# Mutational analysis of a minibinder against a MarR family protein

The target is a MarR family protein from Eubacteriales.

Target sequence: MNDRFIRLSISLARLQKVIQRIKASGMSRIELKAGHTLVLCRLAAAPEGLRFSELTERCGLDPAMISRVLAELVRSGLVEKRAESGKYNALYLLTNAGHDRAARVGAVVADVERRADEGIDPDDLATFYKVLDQLTRNLEAVDADPAEAFEPLEIQ

Starting binder sequence: MRRLSPFEALQADVFFFGSPRAEELFERIKRASGGDKDEAARLFNEYEAGANIDEALERFLEEDPDE

Predicted structure:
């Protein structure tokens, strides 16, 4: 019995697990946790620096977590806190070491992207995403009207 | 060692964290650039340089009705 939806479900779960392992391995190479990497990327994107409230907004993490991450990045020499008039105007910027660490983040992503597409015809890849989008829409329609799929049949 | 550009930082954000807003922004910029990585980087860097974010993104979507 070949059930294409079941095979798709198994394949997607397997692929997602591989991707998660690649992310974990990349984080190990960078030697930073996820929250620290996120803050590092946000600061790399803003060379003029960001204030605490801007980091909270851009990262979408609770302020207590951002505060802990920033303190740890400052202690490790990856981020500097530049005081300005008033304590609420402090800017956070990457140090040279912070920029070097951020470049490692970019290198991991670039390496994965280059190698993930190896040997795949670009036209085949475009078709794959088109089909995946249609499958997603079909399954969203099933989710939106689940009554027939979830009604139990009475067993004799 | 070279510095990470704003667009490269967006790509890393999407890859590692995948927030829906970051993914939507990435897809909009990529679509507006016709899939050209250098053009996507240019458009996103204009976005980060102080453009009105919501207005600029809406214009990308509206200025491509014939395609």
């Amino acid at each position: 019995m070949n059930d294409r939806f079941i095979r798709l479900s198994i394949s997607l779960a397997r692929l997602q697990k591989v991707i998660q392992r690649i992310k974990a391995s990349g984080m190990s190479r960078i030697e930073l946790k996820a929250g620290h990497t996120l803050v590092l990327c946000r600061l790399a994107a803003a060379p003029e620096g960001l204030r605490f409230s801007e980091l909270t907004e851009r990262c979408g993490l609770d302020p207590a977590m951002i505060s802990r991450v920033l303190a740890e990045l400052v202690r490790s020499g990856l981020v500097e806190k530049r005081a300005e008039s008033g304590k609420y105007n402090a800017l956070y910027l990457l140090t040279n070491a912070g920029h070097d660490r951020a470049a490692r983040v970019g290198a991991v992503v670039a390496d994965v992207e280059r190698r993930a597409d190896e040997g795949i015809d670009p036209d085949d890849l475009a078709t794959f995403y088109k089909v995946l989008d249609q499958l997603t829409r079909n399954l969203e329609a099933v989710d939106a009207d689940p009554a027939e799929a979830f009604e139990p049949l009475e067993i004799q | 060692m070279r510095r990470l550009s704003p667009f490269e930082a967006l790509q890393a954000d999407v890859f590692f964290f995948g927030s829906p807003r970051a993914e939507e922004l990435f897809e909009r910029i990529k679509r507006a650039s016709g899939g050209d990585k250098d053009e996507a980087a240019r458009l996103f860097n204009e976005y980060e340089a102080g453009a009105n974010i919501d207005e600029a993104l809406e214009r990308f979507l509206e200025e491509d009705p014939d395609e």

All structures and outcomes described here are computed predictions, not experimental measurements.

## Variant 1

Arg3Val + Leu4Phe + Phe16Ser is expected to weaken the complex relative to the starting design, which serves as the first template. The mutations alter the binder's N-terminal loop and remove an aromatic ring from helix 1. Neither design can be placed reliably on the target, so contacts cannot explain the difference. The template is kept.

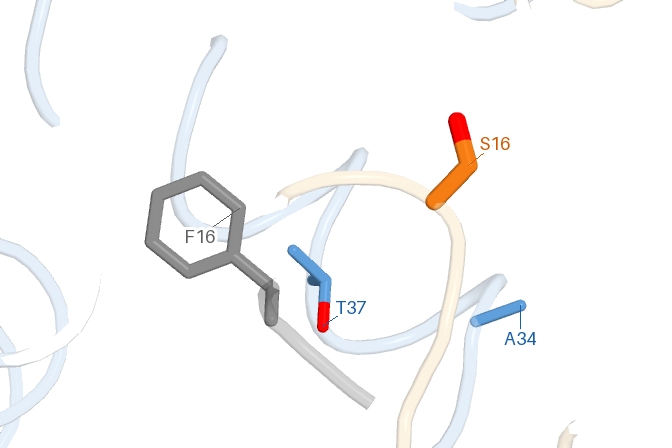
Phe16Ser near target Ala34 and Thr37, with the old binder overlaid on the new pose (old side chain gray, new one orange, target residues blue). Throughout, dashed lines are the polar contacts of just the one model drawn; some don't hold up in repeat predictions, and the text doesn't count them.

## Variant 2

With Asp13Leu + Glu23Gln in place, the binder is predicted to outbind the template by a wide margin. A defined pose emerges, in which Leu13 of helix 1 rests against target Leu38, Cys41 and Arg42, while Gln23 of helix 2 only grazes target Lys23. Leucine plausibly suits this partly nonpolar patch better than a carboxylate, although the two mutations are not tested separately. This variant becomes the template.

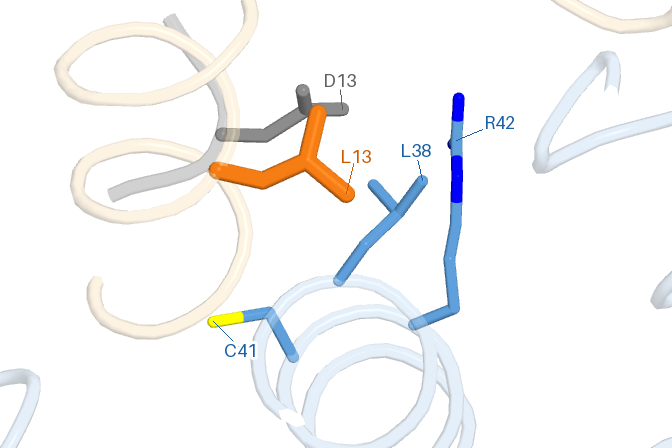
Asp13Leu with target Leu38, Cys41 and Arg42.

## Variant 3

The Phe15Gly + Phe16Arg variant is modelled to bind far less strongly than the template and has no dependable pose. In the template's helix 1, Phe15 contacts target Lys23, Val109 and Val112, and its backbone hydrogen-bonds to that lysine. Phe16 lies among target Lys23, Gly26, Met27, Ile30, Val105 and Val109. Removing both rings and bringing a charge to this mostly hydrophobic surface probably disrupts the packing.

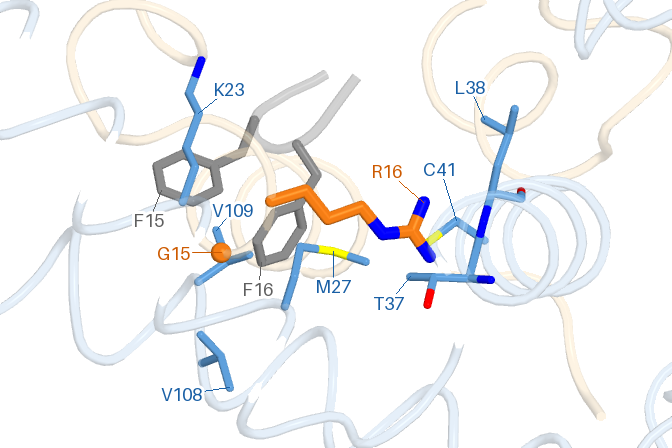
Phe15Gly + Phe16Arg overlaid on the template pose, near target Lys23, Met27, Val108 and Val109.

## Variant 4

The binder is changed by Glu48Thr + Gly50Ser, and the predicted result is severely impaired binding. In the template, Glu48 of helix 3 forms a salt bridge with target Arg42, and loop residue Gly50 makes no consistent contact. The variant cannot be positioned reliably, so the cause of the decline remains unresolved.

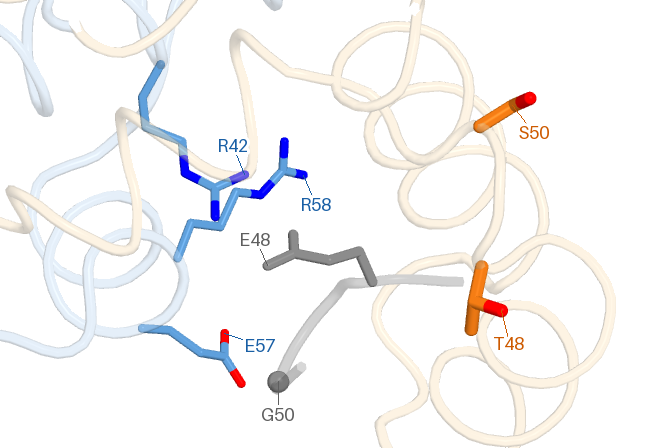
Glu48Thr + Gly50Ser overlaid on the template pose, near target Arg42, Glu57 and Arg58.

## Variant 5

The Met1Gln + Gln23Tyr + Ile53Glu variant shows much poorer computed binding. The binder's first residue trades a faint contact with target Asp100 for one with Ala103. Tyr23 loses the light contact with target Lys23, and Glu53 in helix 4 loses those with target Leu38, Arg42, Arg58 and Cys59. Binder Leu4 and Leu57 also disengage from target Gly106 and Leu61, respectively, suggesting that peripheral mutations can loosen packing elsewhere.

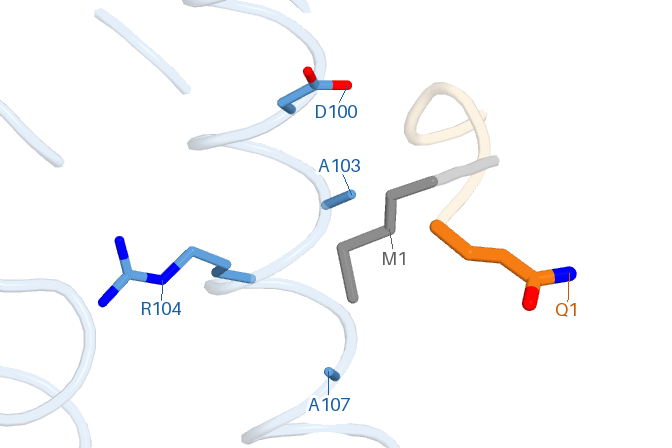
Met1Gln with target Asp100, Ala103, Arg104 and Ala107.

## Variant 6

Gln11Lys + Glu48Thr yields what is predicted to be a better binder. In helix 1, Lys11 replaces a hydrogen bond to target Glu113 with packing and a salt bridge. Thr48 gives up the salt bridge to target Arg42 and only brushes that residue and Arg58. Binder Phe16 gains contact with target Val108, while binder Leu57 loses target Leu61. The new charge pair may outweigh these losses. Both mutations enter the template.

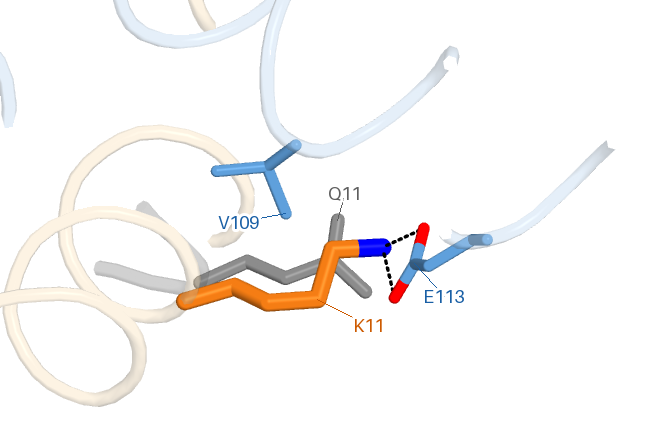
Gln11Lys with target Val109 and Glu113.

## Variant 7

Pro6Glu + Leu13Phe is expected to weaken the complex greatly. In helix 1, Glu6 retains the proline's contacts with target Ala45 and Pro47. Phe13 still meets target Leu38 and Arg42 but no longer Cys41, and binder Met1 loses target Ala103. The rigid ring may fit less well than a branched leucine, though the loss of proline could also contribute.

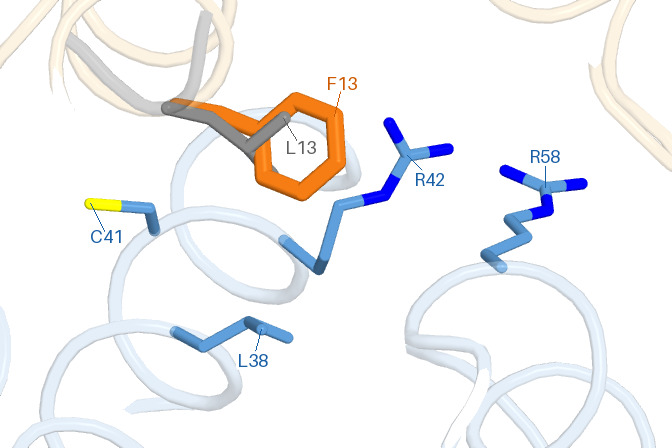
Leu13Phe with target Leu38, Cys41, Arg42 and Arg58.

## Variant 8

With Leu4Val + Phe17Leu in place, the binder is predicted to fall far short of the template, and its placement becomes uncertain. In the template, loop residue Leu4 covers target Ala102, Ala103 and Gly106, while Phe17 of helix 1 lies against target Met27, Ala34, Thr37 and Leu38. Both replacements are hydrophobic but smaller, which suggests that size or shape matters at one or both sites.

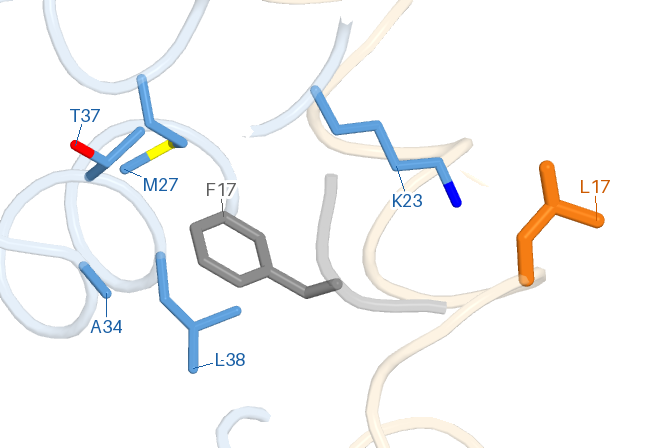
Phe17Leu overlaid on the template pose, near target Met27, Ala34, Thr37 and Leu38.

## Variant 9

The Leu13Glu + Ala49Glu variant is modelled to bind much less strongly than the template. Glu13 gains a salt bridge with target Arg42 but loses Cys41, and loop residue Glu49 drops the alanine's slight contact with target Arg58. The pose shifts, separating binder Met1 from target Ala103 and binder Leu4 from target Ala103 and Gly106. The added charge pair apparently cannot repay the lost packing.

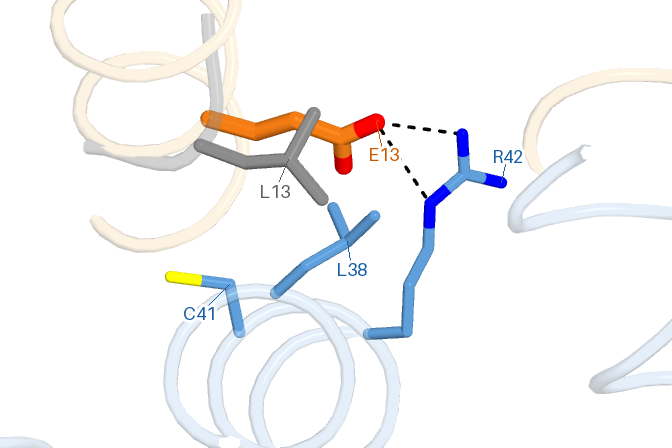
Leu13Glu with target Leu38, Cys41 and Arg42.

## Variant 10

Introducing Arg3Pro + Ala12Ile leads to a predicted impairment of binding. Pro3 stays against target His99 but loses the arginine's hydrogen bond to target Asn96. In helix 1, Ile12 presses on target Cys41, Val105, Gly106 and Val109, a surface that alanine scarcely reaches. However, binder Leu4 loses target Gly106, and binder Phe16 loses target Val105 and Val108. The larger side chain may gain its contacts at its neighbours' expense.

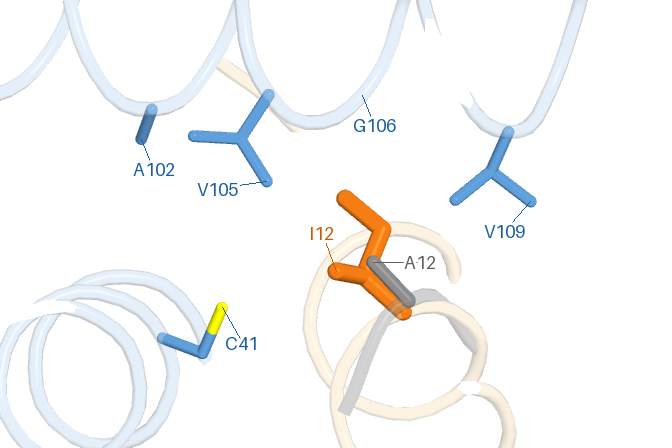
Ala12Ile with target Cys41, Val105, Gly106 and Val109.

## Variant 11

The Arg3His + Ala9Ile + Asn45Tyr variant shows far poorer predicted binding and no well-defined pose. In the template, Arg3 hydrogen-bonds to target Asn96, Ala9 of helix 1 sits against target Ala44 and Ala45, and Asn45 of helix 3 hydrogen-bonds to the backbone of target Ala45. Bulkier residues could crowd this close approach, but no single mutation can be blamed.

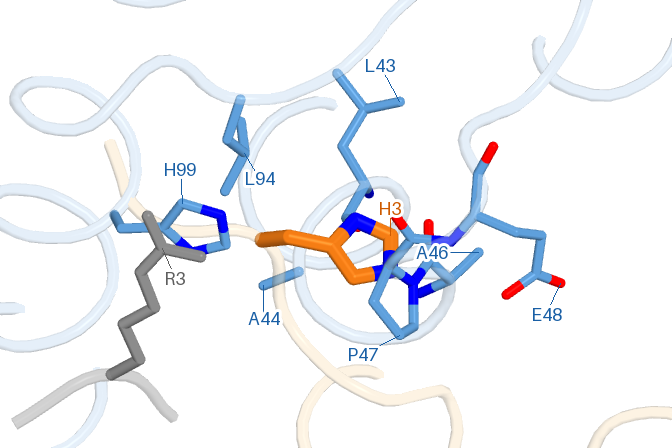
Arg3His overlaid on the template pose, near target Ala44, Pro47, Leu94 and His99.

## Variant 12

Leu10Arg + Phe16Asp gives what is computed to be a much worse binder, with no reliable placement. In the template's helix 1, Leu10 contacts target Ala45, and Phe16 fills the site lined by target Met27, Ile30, Val105, Val108 and Val109. Both mutations put charges where nonpolar groups meet, and shedding their surrounding water would probably be costly.

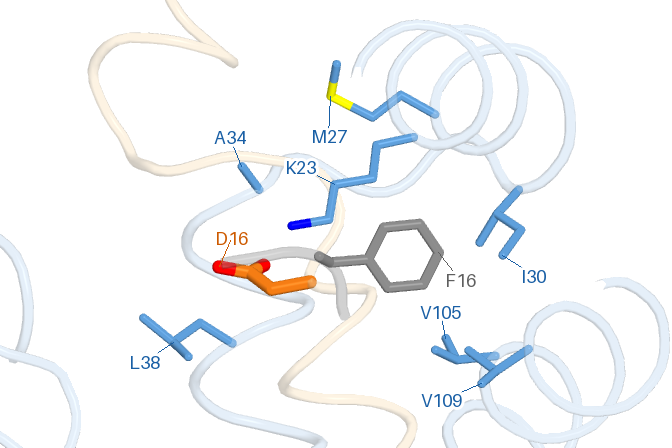
Phe16Asp with target Lys23, Met27, Ile30, Val105 and Val109.

## Variant 13

Arg3Asp + Leu13Asp is expected to weaken the complex. Asp3 keeps contact with target His99 but lacks the hydrogen bond to Asn96. Asp13 forms a salt bridge with target Arg42 while releasing Leu38 and Cys41, and binder Met1 and Leu4 both lose target Ala103. As in variant 9, pairing with the arginine seems a poor substitute for nonpolar coverage.

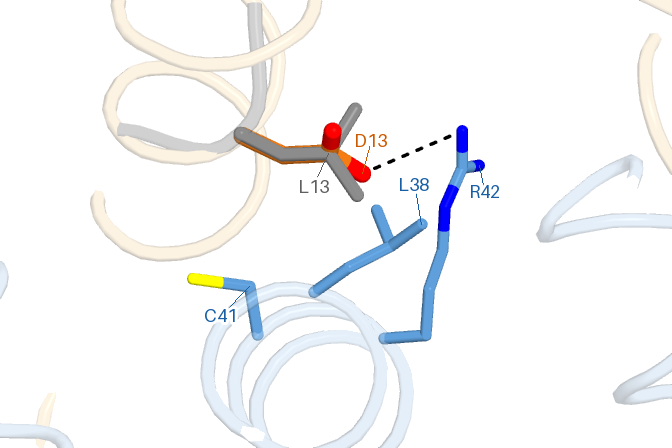
Leu13Asp with target Leu38, Cys41 and Arg42.

## Variant 14

With Gly35Asn + Thr48Leu + Gly50Ser in place, the binder is predicted to underperform the template markedly, and its pose is no longer well defined. In the template, loop residue Gly35 has no persistent target contact, Thr48 lightly touches target Arg42 and Arg58, and Gly50 grazes target Glu57. These sparse contacts do not explain so large a decline.

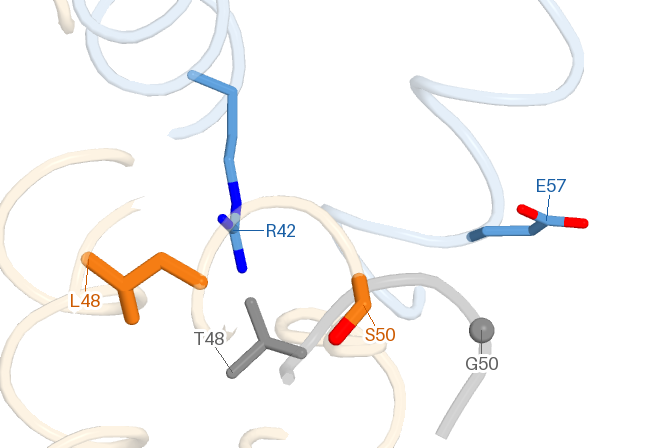
Thr48Leu + Gly50Ser overlaid on the template pose, near target Arg42 and Glu57.

## Variant 15

The Pro6Trp + Ala12Asn variant is modelled to bind far more weakly than the template and cannot be placed with certainty. The template's Pro6 fits against target Ala45 and Pro47, and its Ala12 just reaches target Cys41, Val105 and Val109. A bulky indole at the first site, or a larger, polar amide at the second, may keep helix 1 from seating.

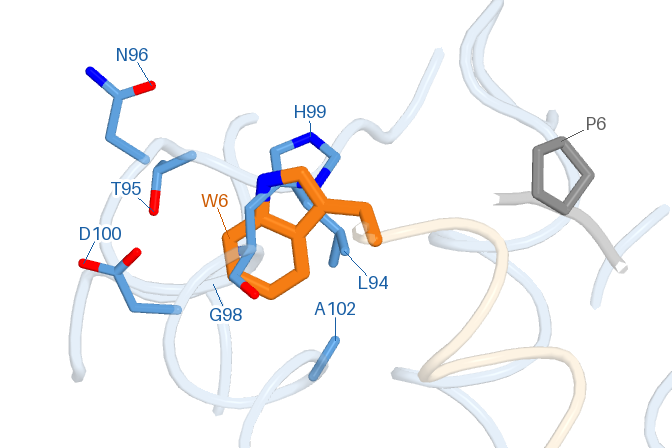
Pro6Trp overlaid on the template pose, near target Leu94, Asn96, His99 and Ala102.

## Variant 16

The binder is changed by Arg3Tyr + Leu13Gln + Asn45Phe, and a large impairment of predicted binding follows. Tyr3 preserves the contacts with target Asn96 and His99. Gln13 keeps the leucine's partners and adds a hydrogen bond to target Arg42. Phe45 exchanges the hydrogen bond to the target Ala45 backbone for packing against target Ala46 and Arg58. Binder Met1 and Pro6 lose target Ala103 and Pro47, respectively. These losses, or the cost of burying a polar amide, may account for the result.

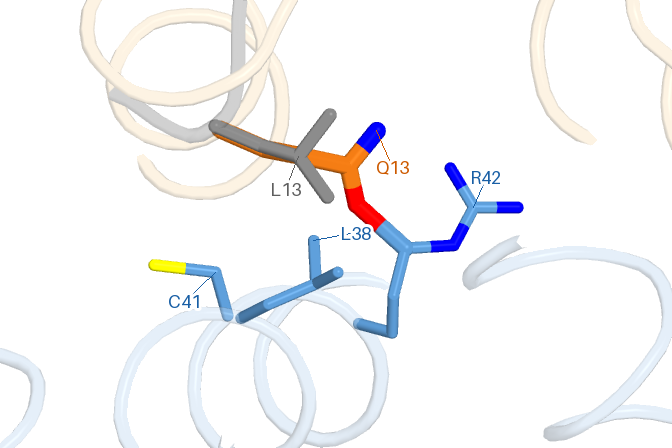
Leu13Gln with target Leu38, Cys41 and Arg42.

## Variant 17

The Lys30Leu + Gly50Ser + Asp64His variant shows better predicted binding and becomes the template. Binder positions 30 (helix 2) and 64 (a loop) make no lasting target contact before or after, and Ser50, like the glycine, only skims target Glu57. The backbone of binder Thr48 gains a hydrogen bond to target Arg42, suggesting an indirect effect. Since Thr48 and Ser50 also occur together in variant 4, their effect appears to depend on the surrounding sequence.

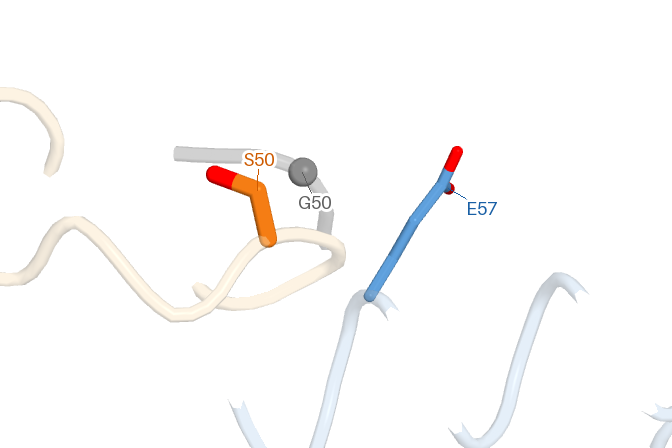
Gly50Ser with target Glu57.

## Variant 18

Ala12Met + Phe16Lys produces what is predicted to be a far worse binder, without a dependable pose. Methionine may overfill the space between binder Ala12 and target Cys41, Val105 and Val109. Lysine replaces the Phe16 ring with a charged chain, probably a poor match for target Met27, Ile30 and the nearby valines. The template is kept.

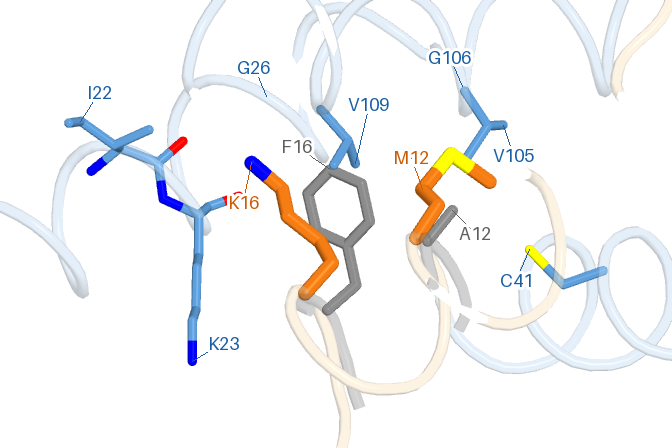
Ala12Met + Phe16Lys overlaid on the template pose, near target Lys23, Gly26, Cys41, Val105 and Val109.

## Final design

The best design is variant 17, which is predicted to bind far better than the starting design and has a confidently modelled interface. It carries Gln11Lys + Asp13Leu + Glu23Gln + Lys30Leu + Glu48Thr + Gly50Ser + Asp64His.

Final binder sequence: MRRLSPFEALKALVFFFGSPRAQELFERILRASGGDKDEAARLFNEYTASANIDEALERFLEEHPDE

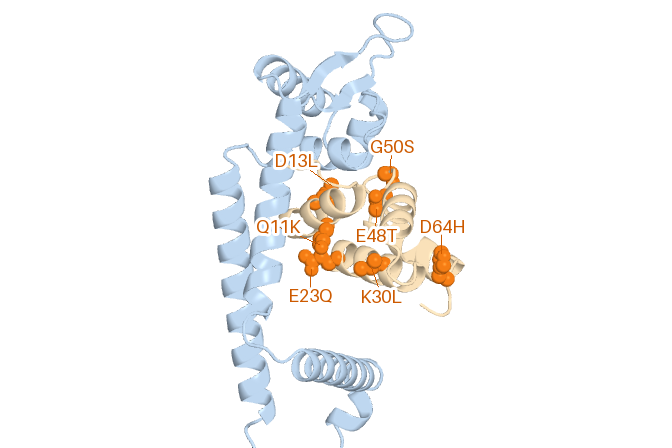
The final complex, with the target in pale blue, the binder in pale orange and side chains that differ from the start as orange spheres.

## What the target favors

The predictions favor a binder that presents a hydrophobic face along helix 1, although every variant combines mutations and preferences at single positions are therefore inferences. Leucine appears best suited to binder position 13, against target Leu38, Cys41 and Arg42. Large nonpolar rings suit binder positions 15 to 17, which cover the surface around target Lys23, Met27, Leu38 and Val109. Compact residues are favored at binder positions 6, 9 and 12, and leucines at 4 and 10.

Around this core, the models favor a positive charge at binder position 11 opposite target Glu113, and hydrogen-bonding side chains at binder positions 3 and 45 for target Asn96 and the Ala45 backbone. In the final complex, binder Thr48 also hydrogen-bonds to target Arg42, and binder Ala51 pairs backbone to backbone with target Glu57.

The predictions disfavor variants with polar or charged residues at binder position 16, acidic, amide or aromatic residues at 13, added bulk at 6, 9, 12 or 45, or smaller side chains at 4 and 17. An extra salt bridge or hydrogen bond is not expected to help when it comes at the cost of the central hydrophobic packing.